The target is thioredoxin-2-like isoform X1 from the tardigrade Paramacrobiotus metropolitanus, or possibly one domain of it.

Target sequence: MPSPQDIPSRGSMERLLSTAGNDLIIAEFYVNWCGNCTKIAPAYEEMAQKYGNNAQFVKVDLDKTGDIHPEYGVTSTVSPTFVFIKNGVAIDRFQGSNARMLEAAIQRHV

Starting binder, a 71-residue minibinder: LPGLSPAEKRLYLETVGSAVEFLREKGLAPEIIARARARLEHVVATERDPQAVERAFRRIVKEAQEEQARR

Structure prediction before any mutation:
Amino acid sequence: MPSPQDIPSRGSMERLLSTAGNDLIIAEFYVNWCGNCTKIAPAYEEMAQKYGNNAQFVKVDLDKTGDIHPEYGVTSTVSPTFVFIKNGVAIDRFQGSNARMLEAAIQRHV
Amino acid sequence: LPGLSPAEKRLYLETVGSAVEFLREKGLAPEIIARARARLEHVVATERDPQAVERAFRRIVKEAQEEQARR
């Protein structure tokens, strides 16, 4: 089953956005030394499997890429930030590590 | 402009611990880790804006790894 796709650069993200059509994209922004980012990782993988027909799930490791979308206002050292993107526009965001609340946020858009 | 709340400070100090452990697991020299820890703690003590804390944290951890790579 697919897991969230690792996005290695701004160029890769821009290519994804330009080719997504009307697809919902869910992007996690995180760092590996954030404990809450590690805690939610299994749940995010499970959601990618469960909702993979309704959205493209991606993840961005800010240690590798830097802040490729500063306009999103991501804060990631304490908790991951999930940005919901449709037609190139951020339509929602969720910051936290509560799997039930993340799933509720996903369900609002699928 | 309000500063970091007591709860925010506690979370960021826990994150300092996680960052130090991450750097140690990557094998960074103890003196590089000690300097990074001091810088991270200073940010928590002095910054008022959580987004500035976040940017400083990412910069400090990245710079520590770069310093190690130049050794």
């Amino acid at each position: 089953m697919p897991s969230p796709q690792d996005i290695p650069s701004r160029g890769s993200m821009e290519r994804l956005l330009s080719t997504a059509g009307n697809d919902l994209i869910i992007a996690e922004f995180y760092v590996n030394w954030c404990g809450n980012c590690t805690k939610i990782a299994p749940a995010y993988e499970e959601m990618a499997q469960k909702y993979g027909n309704n959205a493209q799930f991606v993840k961005v490791d800010l240690d590798k890429t830097g802040d490729i979308h500063p306009e999103y206002g991501v804060t990631s050292t304490v908790s991951p930030t999930f940005v919901f993107i449709k037609n190139g526009v951020a339509i929602d965001r969720f910051q936290g590590s509560n799997a039930r609340m993340l799933e509720a946020a996903i369900q609002r858009h699928v | 402009l309000p500063g970091l709340s007591p709860a925010e400070k506690r979370l960021y100090l826990e994150t300092v611990g996680s960052a130090v452990e991450f750097l140690r697991e990557k094998g960074l020299a103890p003196e590089i880790i000690a300097r990074a820890r001091a810088r991270l703690e200073h940010v928590v003590a002095t910054e008022r804006d959580p987004q500035a804390v976040e940017r400083a944290f990412r910069r400090i951890v990245k710079e520590a790894q770069e310093e190690q790579a130049r050794r």

The site on the target spans V31 to N36, L62, D63, G66 to I68, and T75 to S79. Most of it is loop, including the stretches that hold W33 and T75 to V78, and the binder faces it with helices 1 and 3. All structures and binding effects described here come from computer prediction, not from experiment. Each mutant is built from and compared with the working design, the best so far, which at first is the starting binder.

What happens when the binder takes A19S, F22A and F57L together? All three original residues touch the target's W33, with F22 also meeting N32 and F57 meeting T77.

Result: Predicted binding is sharply reduced, and the mutant has no reliable placement on the target. Removing two aromatic rings probably leaves the large indole of W33 poorly covered, though no single change can be blamed.

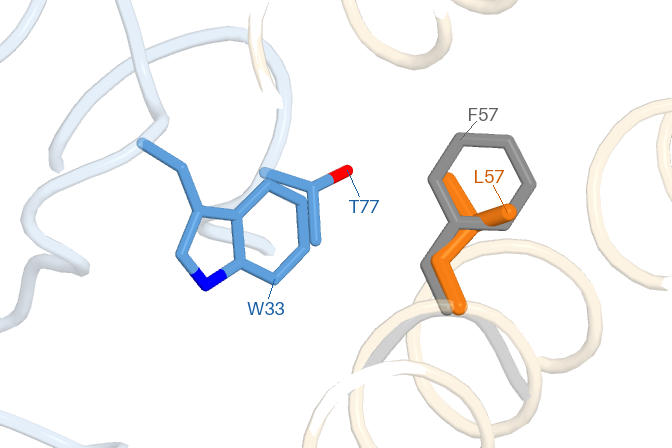
F57L near the target's W33 and T77, overlaid on the working design's pose, with the old side chain gray, the new one orange and target residues blue. In every panel, a dashed line is a polar contact in that particular model; only those that persist from model to model count as bonds in the text.

How does the combination Y12I, F22Y, Q51N and R58N fare? Y12 rests on the target's V78, F22 on N32 and W33, and Q51 on T75. R58 lies against V31, W33 and L62 and forms a salt bridge with D67.

Result: This mutant underperforms badly in silico, and its position is uncertain. Three side chains get shorter and a charge disappears, so lost reach is a plausible cause, but the four effects cannot be separated.

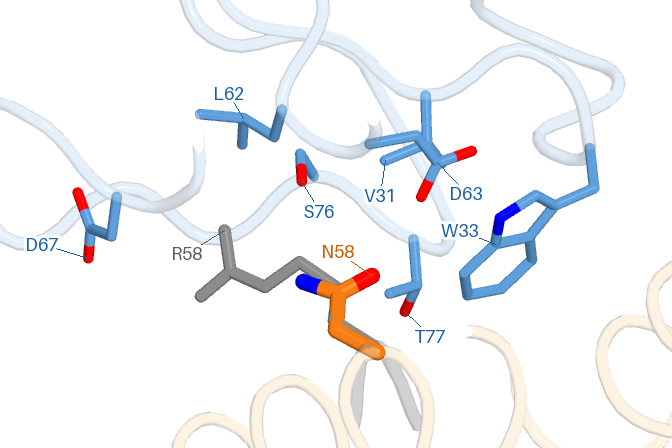
R58N overlaid on the working design's pose, near the target's V31, W33, L62 and D67.

What does R58N do alone? It replaces the arginine that spans the target's V31, W33, L62 and D67.

Result: The change is predicted to be deleterious, though less so than the preceding combination, and no dependable pose emerges. Asparagine is short and neutral, so it probably can neither lie along W33 nor pair with an acidic residue.

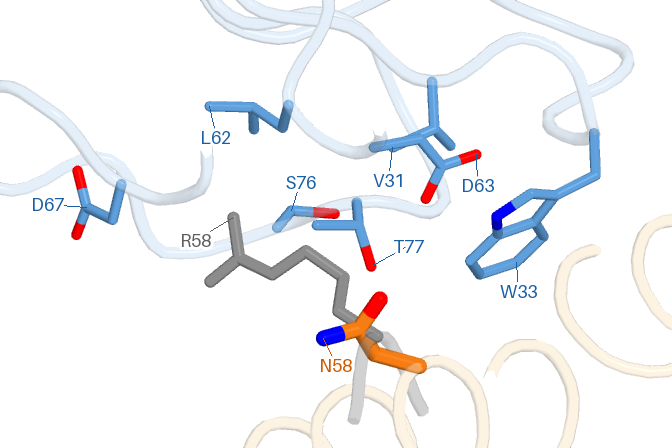
R58N with the target's V31, W33, L62, D63 and D67.

What is the effect of F22M, which puts methionine in place of the ring beside the target's N32 and W33?

Result: Predicted binding is reduced, and the docking becomes uncertain. Methionine is hydrophobic but flexible, and it likely lacks the broad, flat face that suits a neighboring tryptophan.

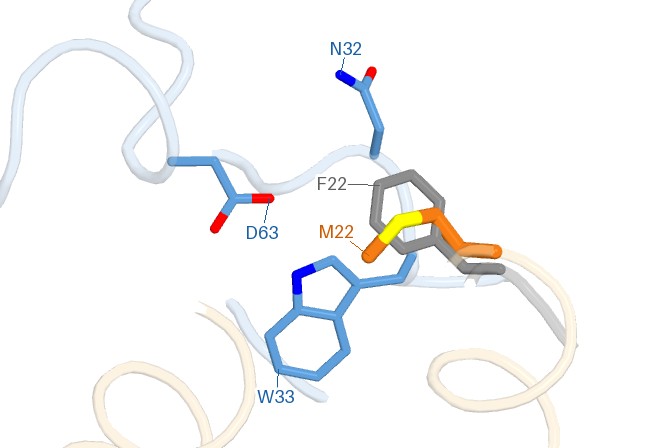
F22M beside the target's N32, W33 and D63.

What about A19W, where a small alanine touching the target's W33 becomes a tryptophan?

Result: It is predicted to destabilize the complex severely, leaving no trustworthy arrangement of the two chains. With even alanine close enough to touch W33, there is probably no room for a second indole.

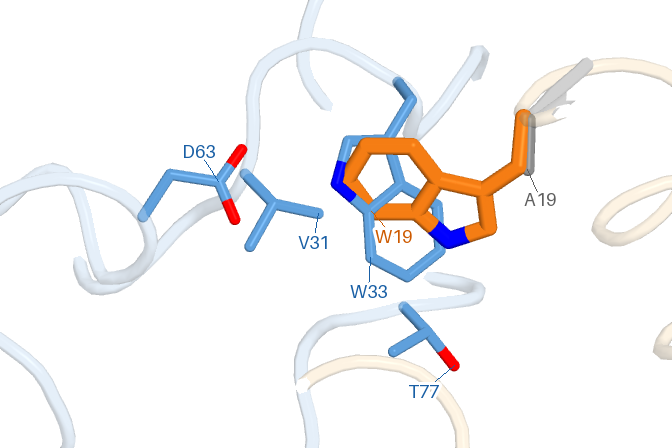
A19W overlaid on the working design's pose, near the target's V31, W33, D63 and T77.

How does F22L compare, with leucine replacing the phenylalanine against the target's N32 and W33?

Result: The mutant underperforms in silico and is not placed with confidence. Leucine and methionine both fall short, which suggests that this position needs aromatic shape as well as hydrophobicity.

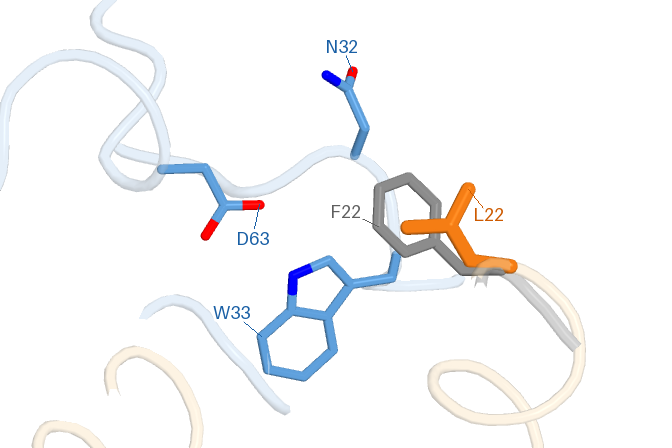
F22L beside the target's N32, W33 and D63.

What follows from A19G, F22L and E54L together? A19 touches the target's W33, and F22 touches N32 and W33. E54 sits against T75 and T77, hydrogen bonding to the backbone of S76 and T77 and to the T77 side chain.

Result: Predicted binding is greatly reduced, with no clear pose. The drop exceeds that of F22L alone, so the other changes appear to add a cost. Glycine tends to weaken helices, and a leucine side chain cannot hydrogen bond to the target's loop.

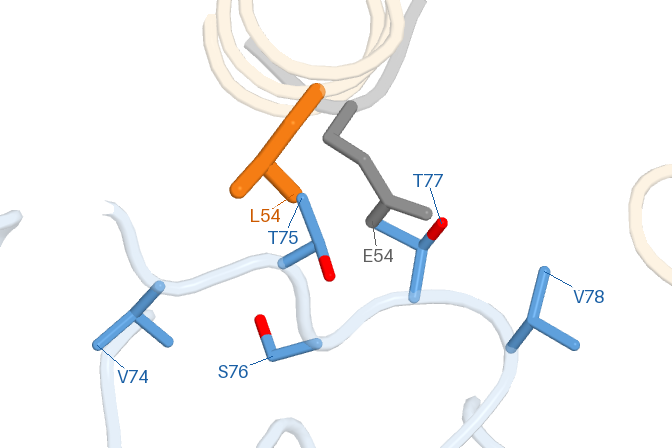
E54L overlaid on the working design's pose, along the target's V74 to V78.

How does the binder respond to L11I, Y12H, A19E and E54D? L11 and Y12 both contact the target's V78, A19 contacts W33, and E54 bonds to S76 and T77.

Result: The set is predicted to be strongly deleterious, and the binding mode is unresolved. Aspartate keeps the charge at 54 but may be too short to reach the loop, while glutamate at 19 would push a charge against W33. Neither explanation is tested separately.

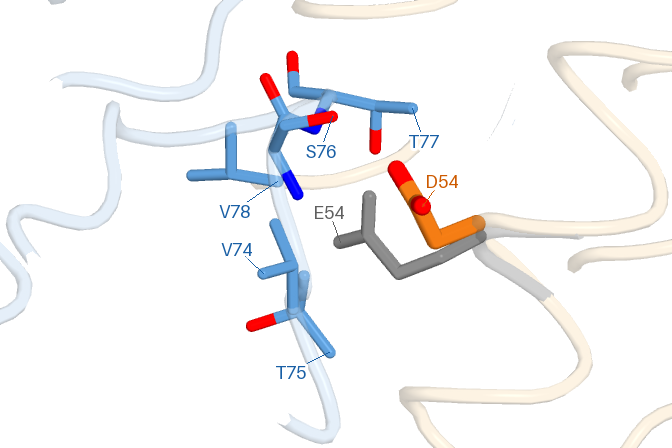
E54D overlaid on the working design's pose, along the target's V74 to V78.

What do Y12V, E54K and V61M do as a group? Y12 leans on the target's V78, E54 engages T75 to T77, and V61 touches W33.

Result: Predicted binding is reduced, again without a reliable pose. Lysine cannot accept hydrogen bonds as glutamate does, which is one likely cost. The smaller residue at 12 and the longer one at 61 may also matter.

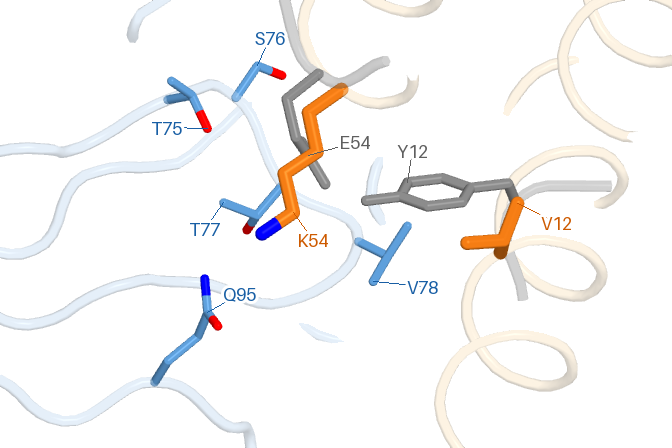
E54K and Y12V with the target's T75 to V78 and Q95.

What happens with V61A alone, which trims a valine in contact with the target's W33?

Result: The change is predicted to destabilize the complex, and the placement is doubtful. Losing two methyl groups probably opens a gap in the hydrophobic surface around the indole.

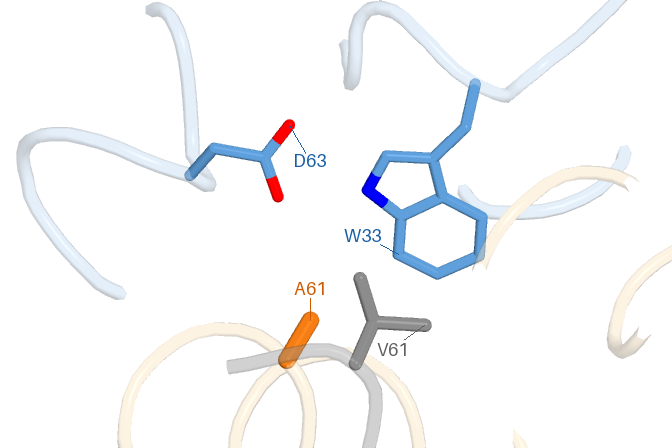
V61A near the target's W33 and D63.

What comes of F57E, at the phenylalanine that lies against the target's W33 and T77?

Result: This mutant underperforms in silico, with no convincing pose. Glutamate removes a nonpolar face and probably leaves a charge partly shielded from water, a poor match for W33.

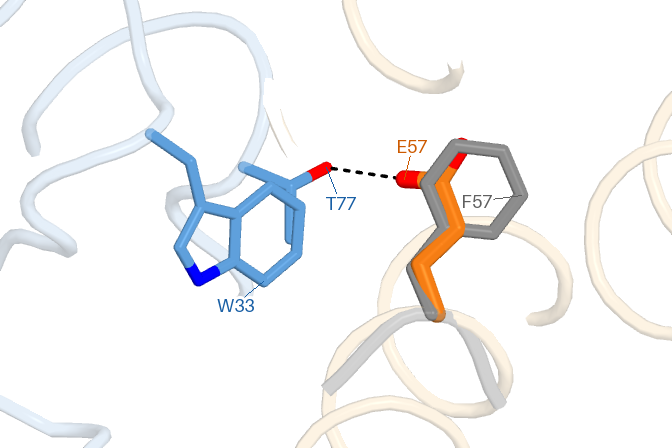
F57E near the target's W33 and T77.

How does F22W fare, with tryptophan replacing the phenylalanine next to the target's N32 and W33?

Result: Predicted binding is improved, and this mutant becomes the working design. W22 touches the same residues, N32 and W33. Its wider ring probably covers them more fully, which fits the poorer showing of methionine and leucine.

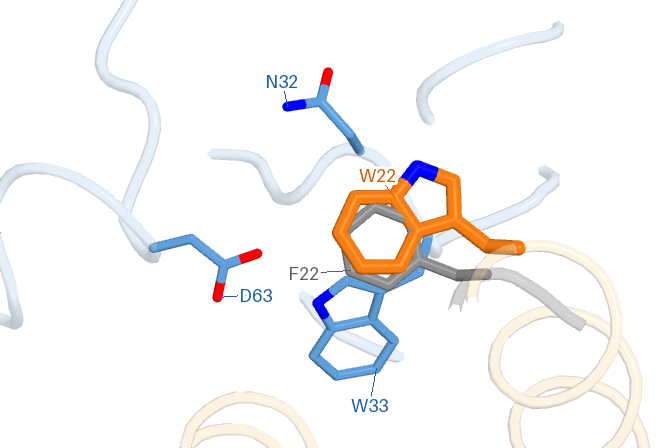
F22W beside the target's N32, W33 and D63.

What does L23F do, at a helix 1 position that makes no consistent contact with the target?

Result: It is predicted to be beneficial and is carried forward. F23 also stays clear of the target. Elsewhere, the binder's Q51 loses a hydrogen bond to the backbone of the target's G73, and R58 no longer touches V31. These contacts do not explain the gain, which might come from packing within the binder.

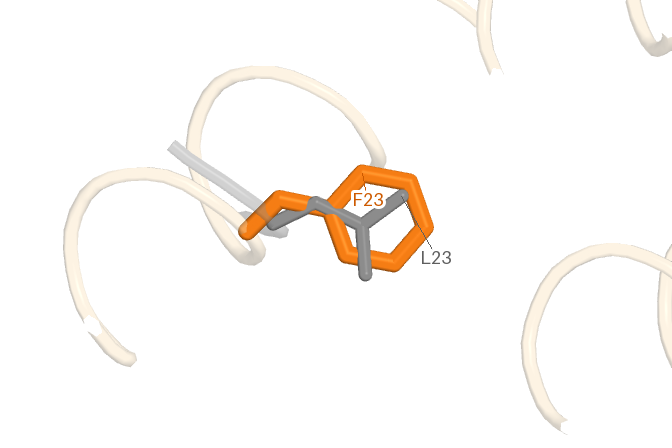
L23F, with no target residue near enough to be drawn.

What is the outcome of L11F, T15I, E54Q and F57V? In the working design, L11 touches the target's V78, while T15 and F57 touch W33 and T77. T15 also bonds to the T77 backbone, and E54 lies along T75 to T77, bonding to side chains and backbone at S76 and T77.

Result: The mutant underperforms by a wide margin in silico, and it docks differently. F11 now meets the target's A90 to R93, I15 meets E71 to G73, and V57 meets P70 and E71. Q54 touches E71, Y72 and V89 and bonds to the backbone of G88 and A90. The changes probably spoil the fit around W33 and T77 together, and the new contacts do not compensate.

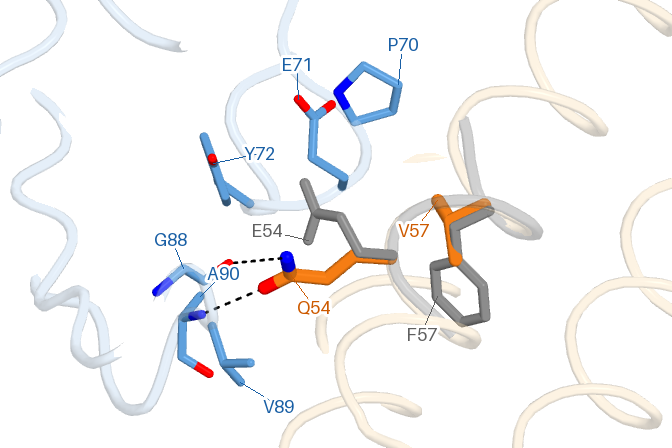
E54Q and F57V near the target's P70 to Y72 and G88 to A90, with the earlier binder overlaid on the mutant's pose.

What happens with Y12F, W22Y and A52V? Y12 touches the target's T77 and V78, W22 touches N32 and W33, and A52 has no regular target contact.

Result: The trio is predicted to stabilize the complex and enters the working design. F12 keeps V78 but not T77, Y22 keeps N32 and W33, and V52 remains off the interface. The binder's S18 gains hydrogen bonds to the backbone of W33 and G35. T15 shifts from T77 to V78, giving up its hydrogen bond, and E54 loses its bond to the S76 backbone.

Helix 1 may be seated better, though no one change can be credited. Tyrosine evidently can serve at 22, so its presence in an earlier unfavorable combination did not rule it out.

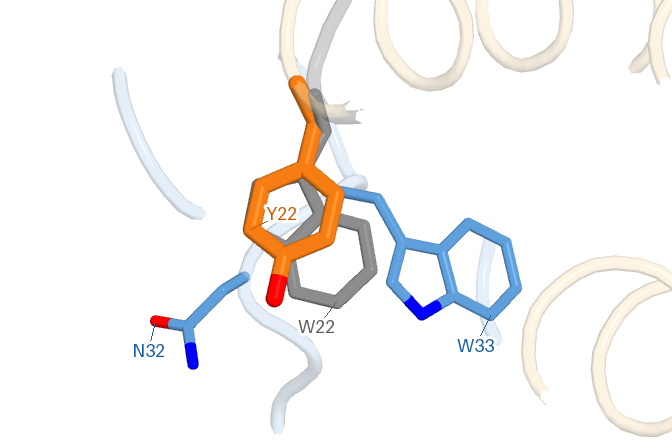
W22Y beside the target's N32 and W33.

How do S5T, E14D, A19T and K62R perform together? Of the binder residues replaced, only A19 steadily contacts the target, at W33.

Result: This mutant outperforms the working design in silico and replaces it. T19 still touches W33, the other three make no lasting target contact, and Q51 gains a hydrogen bond to the backbone of the target's T75. Threonine seems compact enough for a spot where tryptophan was disfavored, but the source of the gain is not isolated.

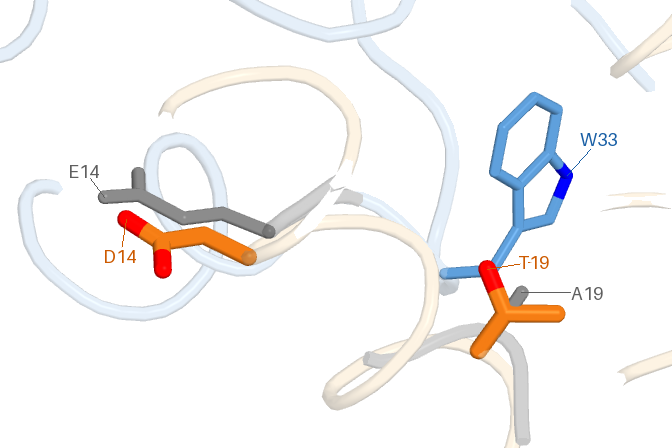
A19T and E14D with the target's W33.

That last mutant is the best design overall. Its predicted binding is greatly improved over the start, and its interface is modelled with confidence. It carries S5T, Y12F, E14D, A19T, F22Y, L23F, A52V and K62R.

Final sequence: LPGLTPAEKRLFLDTVGSTVEYFREKGLAPEIIARARARLEHVVATERDPQVVERAFRRIVREAQEEQARR

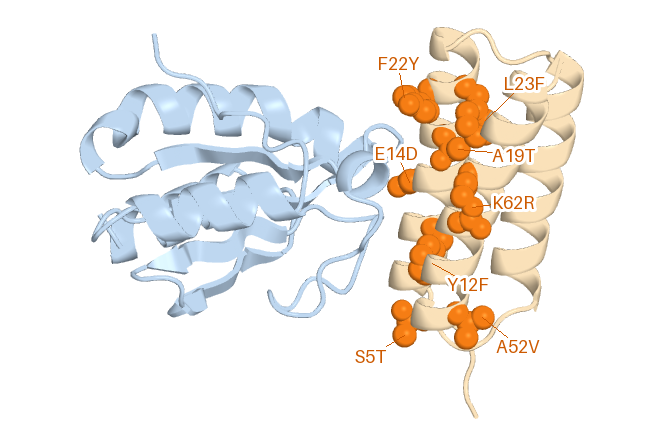
The final complex, with the target pale blue, the binder pale orange and side chains that differ from the start shown as orange spheres.

What, then, does this target want from a binder? The predictions favor enclosing its W33 with binder positions 15, 19, 22, 57, 58 and 61. That means an aromatic ring at 22 (tryptophan or tyrosine in the better designs), a compact alanine or threonine at 19, phenylalanine at 57 and valine at 61. They also favor arginine at 58. It ends up against W33 and T77 without its original salt bridge, so its length may matter as much as its charge.

Around W33, the favored design covers the target's V78 with L11, F12 and T15, and offers hydrogen bonds to the target's loops: S18 to the backbone of W33 and G35, Q51 to the T75 backbone, and E54 to S76 and T77. Every mutant that replaced E54 underperformed in silico, although each had other changes too.

The predictions argue against aliphatic residues at 22, great bulk at 19, an acidic residue at 57, and shortening 58 or 61. They also suggest that positions off the interface, such as 23, are worth exploring.